Mutating a minibinder against the TRUD domain of a tRNA pseudouridine synthase

The surface this binder covers is formed by a helix and its neighbouring strands, where aromatic side chains lie among lysines and arginines. It belongs to the TRUD domain of the probable tRNA pseudouridine synthase D from Thermococcus sibiricus. All structures and outcomes here come from a structural model, so they are plausible predictions that no experiment has checked.

Target sequence: GFPNYFGSQRFGERRVINHEVGKLLLKGDFEGAALKFLGEYTGDMTGDEARKDFLKTGDVEKALEEFPNFLRYERAMLYKYRETRSWKKAFAVLPRPIVRIFIHSYQSYLFNKALSRRIEEGLSLNEALSGDIVCQVKKGLPIRNKTFKVTERSLKFVNERVKRGEAMVTGPVFGFASRLADGPMGKIEREILDEEGIDLNGFKMKQLPILAEAGGRRELLIK

Starting binder: MRKKVFELLKEDPSKAFDYLLDSAIKQAGGKATAKKVFDVAWDAKMEANSGPGADKLTKEERMEKIIEALKDYFKKTGAELNDD

Modelled complex:
Amino acid sequence: GFPNYFGSQRFGERRVINHEVGKLLLKGDFEGAALKFLGEYTGDMTGDEARKDFLKTGDVEKALEEFPNFLRYERAMLYKYRETRSWKKAFAVLPRPIVRIFIHSYQSYLFNKALSRRIEEGLSLNEALSGDIVCQVKKGLPIRNKTFKVTERSLKFVNERVKRGEAMVTGPVFGFASRLADGPMGKIEREILDEEGIDLNGFKMKQLPILAEAGGRRELLIK
Amino acid sequence: MRKKVFELLKEDPSKAFDYLLDSAIKQAGGKATAKKVFDVAWDAKMEANSGPGADKLTKEERMEKIIEALKDYFKKTGAELNDD
């Protein structure tokens, strides 16, 4: 098996910004999130001059003149901001699947960070430790919402299931309802939350509830 | 057994599960192995998380389902799980 990282498409293929927008939204920094989404540019894409100008001036009227018509989401946000003077309301006009990408991207980023740290600490991905959260595997398919927190008492029984392909060790997809591990993995998970300056309740997104994410667990290995 | 399980459940569901597991293994006698007792408890826990309305169950209700599954298993093996 191989480490089950989220792939680069989760973060944006050309403009690698989705997780940064997501973090800013999670923290309630809607203006910062909008500036990142509207203003970040690569230098080789149509519309980059409009983004560059907007980042310099914040001039919404000029941005609406300069942003190409095919940048429909950016334009919709600019129109809504002009109407309401609220970047929060501007994000709310985006289609739900699109706006959710930002928070999902940040969750994916944090999962990848947790996975990398487990590897860096020399902790097994295919053998459970006390405190780990494992998920059930049926017919080779992990069932991410059927989980079990491993203790010293259950460790041997759980690892027999892991060896048989009936359970898999998981990492965190942080959200307002996600369970944190204990032991070495739990330490990693809590350190990441502290370093990022976030907590699980932040994923309720009180200021913009359409972005609320419950979270869960994700298996650390793929076949 | 039952009182202690639910007291521990207030503190930590994993401690409650471990206590229930140890108690059931101790009571199993020669009719069941520790592995079989664990497998019954594991399956019941997973089923409690997946049945109709599972996301509305309290942690106490989920623990009740695990205890019920263990009692049923003991009956099938000709034993009785005492949950007093």

The binder has 84 residues, so any higher residue number belongs to the target. Binder helix 2 meets target F148, T151 and R153, while helix 3 lies across Q136, F148, F157 and R161. Every mutation is in the binder, and each mutant is made from and compared with the parent sequence, the best design so far.

The first mutant, D22S/I25W/F38H, has far weaker predicted binding. In the parent sequence, D22 forms a salt bridge with target R153, I25 grazes that arginine, and F38 rests against F148 and F157. Serine removes the charge, tryptophan adds bulk, and histidine makes a hydrophobic ring position polar. Any of these could hurt, but the model cannot place the mutant reliably, so its contacts are unknown.

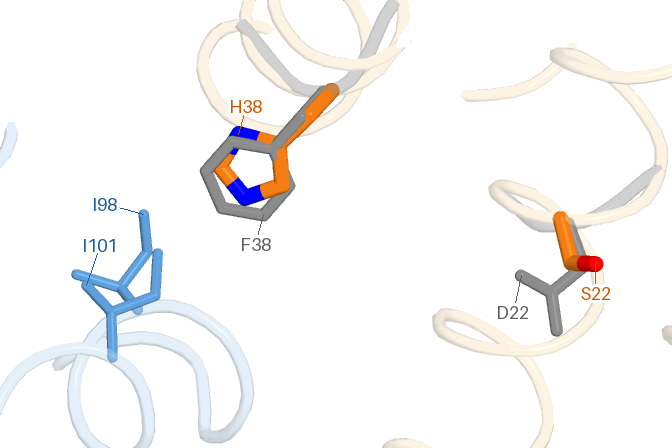
F38H and D22S near target I98 and I101, with the old binder laid onto the new pose, old side chains in gray, new ones in orange and target residues in blue. The close-ups each come from a single predicted structure, whose polar contacts are dashed; the text counts only contacts that most of the models share.

With D22K/A34F/W42R, the modelled interaction gets much weaker, and no dependable pose emerges. Binder W42 had covered target V134, Q136, F148, R161 and A167, and the small A34 had sat against F157. Positive charges at 22 and 42 would face R153 and R161, so repulsion is a reasonable guess, perhaps with crowding at 34.

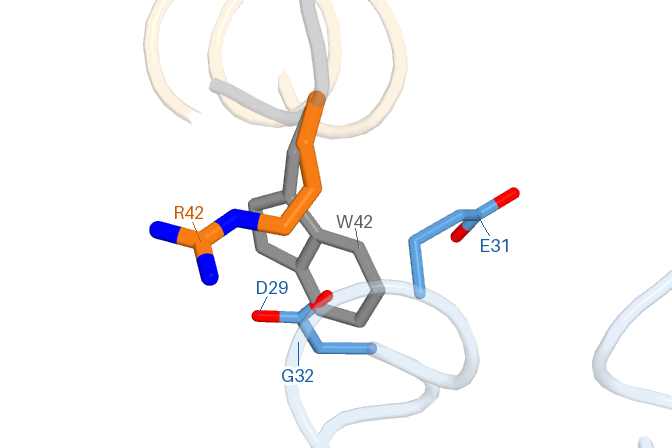
W42R near target D29, E31 and G32, with the old binder laid onto the new pose.

D22E/W42I/M46K also makes predicted binding far weaker and leaves the binder's position uncertain. Glutamate keeps the charge that paired with target R153, but isoleucine lacks the broad face of tryptophan, and lysine replaces a methionine that lay against Q136 and the positive K146. The helix 3 mutations therefore seem the likelier causes. The starting binder remains the parent sequence.

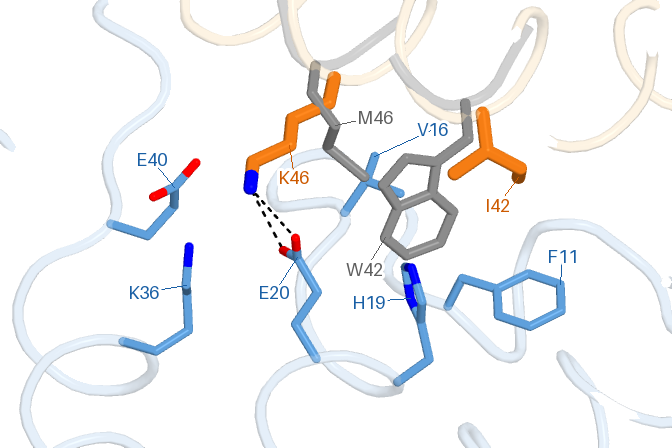
W42I and M46K near target F11, V16, H19 and E20, with the old binder laid onto the new pose.

For S14E/F17I/K45F, predicted binding is slightly stronger. On helix 2, E14 lies against target K149 and T151, which serine only brushed, although it also approaches the negative D182. I17 mostly withdraws from target F148, while F45 takes over the lysine's contact with that ring. Binder F38 trades F148 for S154 and V158. Replacing a positive charge with a ring plausibly suits this basic, aromatic surface, though its share of the gain is unknown. All three mutations carry forward.

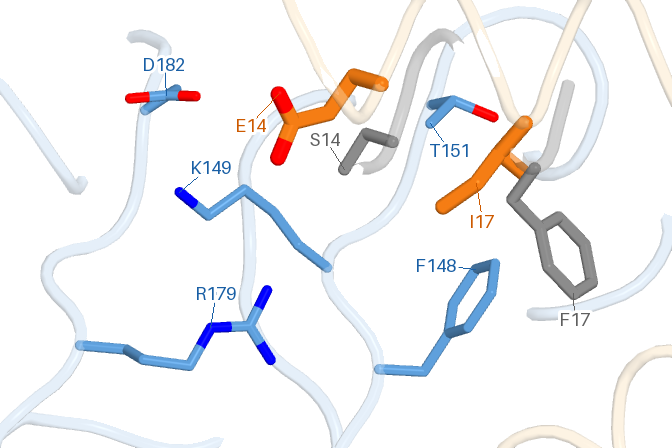
S14E and F17I with target F148, K149, T151, R179 and D182.

The modelled interaction becomes far weaker with I25E/A34I/M46N, and the mutant is set aside. M46 had stretched across target Q136, K146, T147 and F148, a span that the shorter, polar asparagine probably cannot cover. A branched isoleucine at 34 may also crowd F157, and position 25 gains a charge near R153. Without a trustworthy pose, the cause stays open.

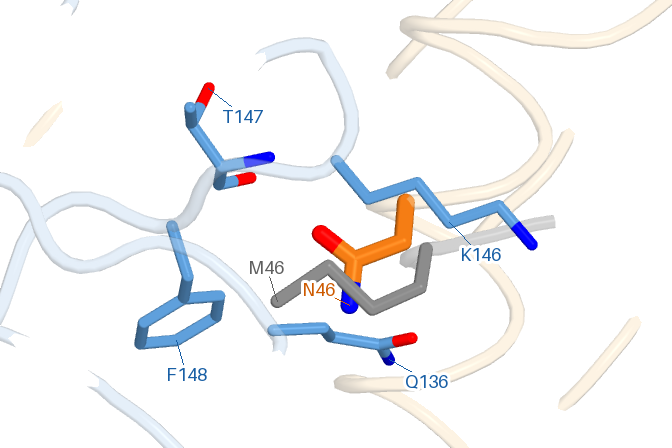
M46N with target Q136, K146, T147 and F148.

K35Q/W42F/F45K gives slightly weaker predicted binding. Q35 removes a positive charge near target R164, touches E160 and hydrogen bonds to the backbone of F157. Meanwhile, F42 loses the tryptophan's contacts with V134 and A167, and K45, still against F148, brings a positive charge near R179. Gains and losses may nearly cancel here, and the parent sequence stays.

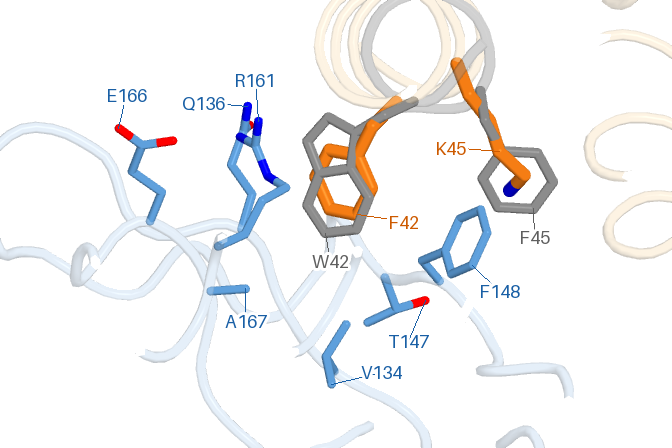
W42F and F45K with target V134, Q136, F148, R161 and A167.

With E14D/A34P/K35Q, the modelled interaction gets far stronger. D14 gives up contact with target K149 and T151 for a salt bridge with R179, while remaining near D182. P34 keeps the alanine's contact with F157, and it sits at the start of helix 3, where proline's rigid backbone is often welcome. Q35 again replaces a like-charge approach to R164 with a hydrogen bond to the F157 backbone. Nearby, binder I25 gains F157, and F38 gains F148 and R161. A snugger fit around the target helix may explain the result, but the credit belongs to the three mutations together, and all enter the parent sequence.

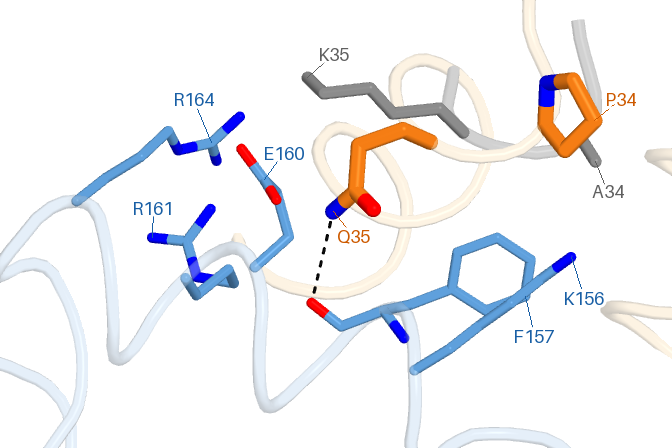
K35Q and A34P with target K156, F157, E160, R161 and R164.

Predicted binding is much weaker for D14A/Q35E/S50E, which is not kept. A14 touches target R179 but cannot form a salt bridge. E35 loses the backbone hydrogen bond, since charged glutamate has no side-chain donor, and it sits near the negative E160. In the binder's loop, position 50 leaves K146 for K138 and I143. The whole binder shifts, with D18 moving from T151 and R153 to K149 and R179, so the damage is hard to assign.

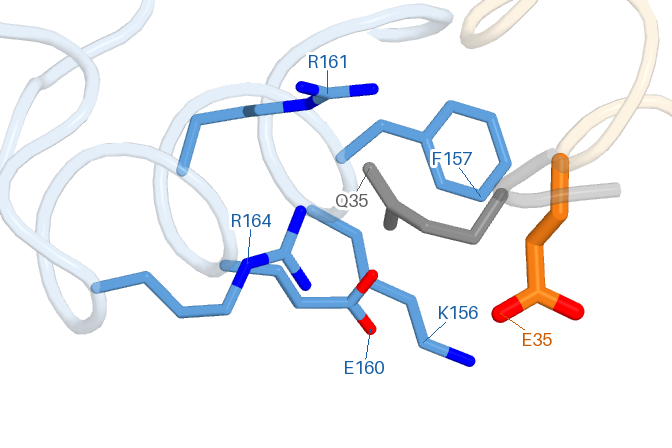
Q35E with target F157, E160, R161 and R164.

I17F/A41M/W42F makes predicted binding slightly stronger. F17 restores a ring where isoleucine had been touching target F148. F42 gives up A167 but holds V134, Q136, F148 and R161, suggesting that the smaller aromatic is enough. Binder D43 gains a hydrogen bond to Q136, L21 reaches F157, and D14 meets T151. Position 41 has no lasting target contact before or after, so the contacts do not explain any part it plays. This mutant becomes the parent sequence.

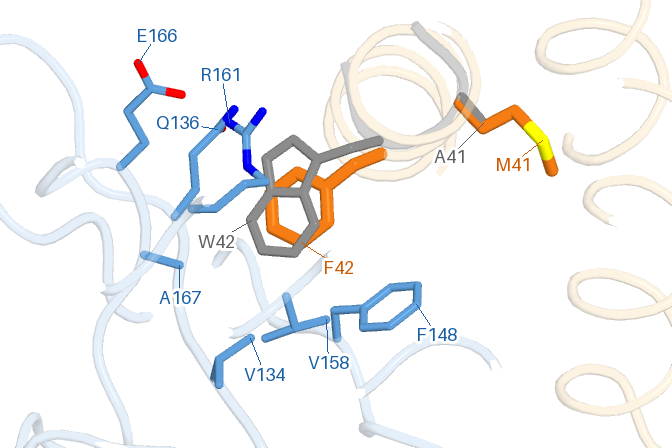
W42F and A41M with target V134, Q136, F148, R161 and A167.

L21I/F45R/S50D leaves the modelled interaction about unchanged. I21 only skims target S154 and F157, whereas leucine rested on F157. R45 still lies against F148, as arginine's flat end can against a ring, and D50 still touches K146. These positions appear tolerant, unless opposing effects cancel. The mutations are not carried forward.

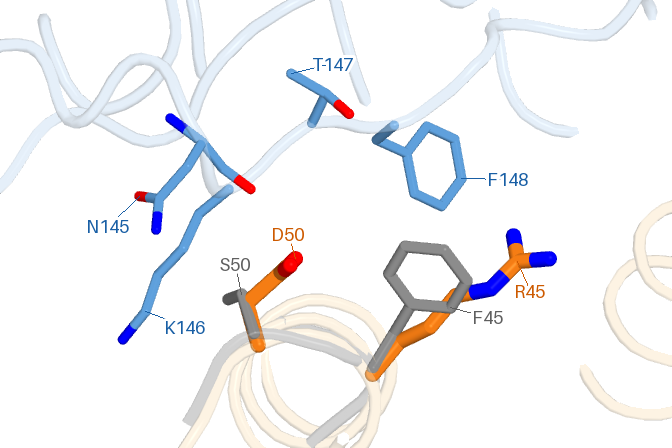
S50D and F45R with target N145, K146, T147 and F148.

T33S/Q35K/D43N weakens predicted binding and is dropped. Position 33, in a binder loop, has no regular contact in either form. K35 forfeits the hydrogen bond to the F157 backbone and returns a positive charge to the vicinity of R164. N43 keeps its hydrogen bond with Q136 but loses the salt bridge with R161. Both make the binder more positive opposite target arginines, a likely source of the loss.

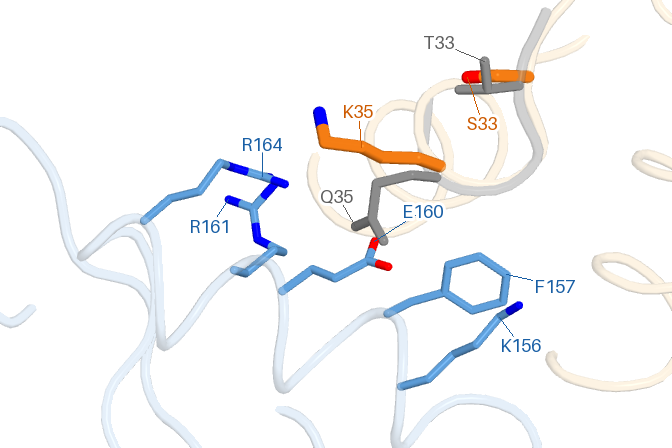
Q35K and T33S with target F157, E160, R161 and R164.

With F17M/F42V/M46L, the modelled interaction gets weaker. All three side chains remain hydrophobic, yet M17 scarcely reaches target F148, V42 loses V134 and Q136, and L46 loses F148. The hydrogen bond from binder D43 to Q136 disappears too. Reach and shape seem to matter here as well as hydrophobicity, and the parent sequence is retained.

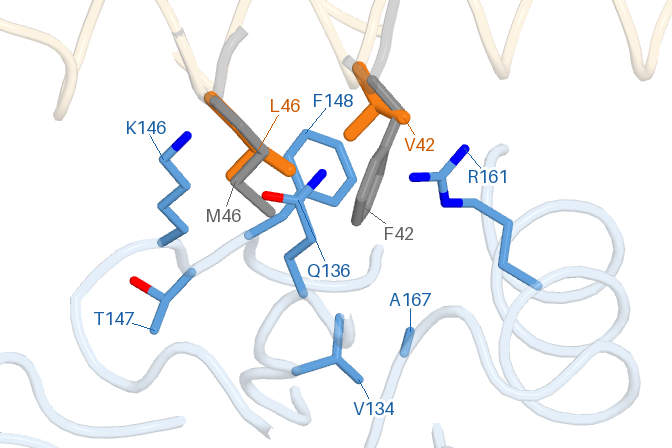
M46L and F42V with target V134, Q136, K146, F148 and R161.

For D14A/I25A/D43K, predicted binding is about the same. A14 loses the salt bridge with target R179, A25 no longer reaches F157, and K43 gives up both the hydrogen bond to Q136 and the salt bridge with R161. The contacts do not explain why this costs so little, and the mutant is not adopted. It does suggest that these interactions are dispensable, which points to Q35K more than D43N in the earlier T33S/Q35K/D43N mutant.

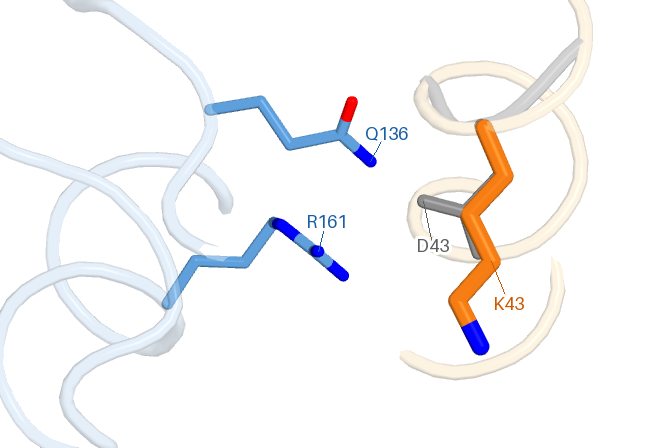
D43K with target Q136 and R161.

Q35E/F42W/M46F makes the modelled interaction slightly weaker, so the parent sequence stands. E35 again lacks the backbone hydrogen bond and lies near target E160. W42 regains A167 but loses V134 and Q136, while F46 covers the same residues as methionine. Because the loss is small, Q35E alone probably does not account for the large drop with D14A/Q35E/S50E; S50E, or the combination, is more suspect.

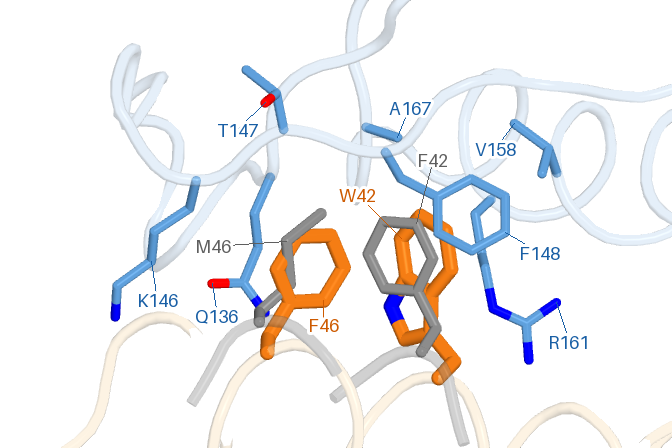
F42W and M46F with target Q136, K146, F148, R161 and A167.

The best design overall comes from the I17F/A41M/W42F mutant. It differs from the start by S14D/A34P/K35Q/A41M/W42F/K45F, with a confidently modelled interface and far stronger predicted binding.

Final binder: MRKKVFELLKEDPDKAFDYLLDSAIKQAGGKATPQKVFDVMFDAFMEANSGPGADKLTKEERMEKIIEALKDYFKKTGAELNDD

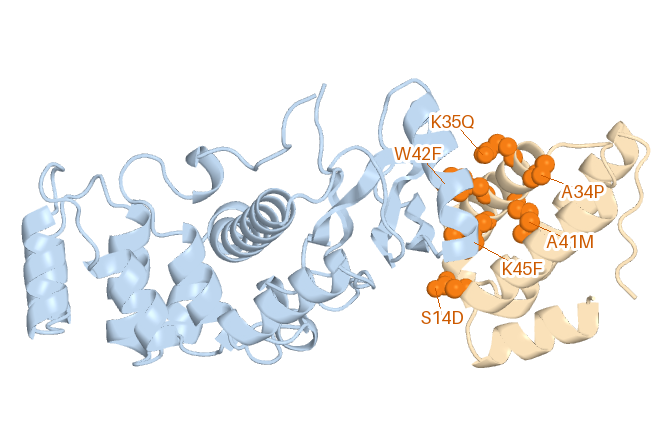
The whole final complex, with the target in pale blue, the binder in pale orange and side chains that differ from the start as orange spheres.

The predictions favor a binder that covers target F148 and F157 with well-fitted hydrophobic side chains, mainly from helix 3. At the centre are binder F38, an aromatic at 42, where phenylalanine suffices, and a long nonpolar residue such as methionine at 46, with F17 and F45 alongside. The largest gain comes with proline at 34, glutamine at 35 and aspartate at 14 together, and the neutral glutamine appears to suit a site flanked by both E160 and R164. Around this core, binder D18 hydrogen bonds to T151, and D22, D39 and E47 pair with the target's basic residues, though none is tested alone. Positions 14, 21, 25, 43 and 45 seem to allow some variation.

Since the mutations always come in groups, the cautions are inferences. The predictions disfavor either charge at 35, a nonaromatic residue at 42, and polar residues at 38 or 46. Bulky side chains at 34, replacements for D22 and glutamate at 50 appear only in mutants with far weaker predicted binding, so they too seem best avoided.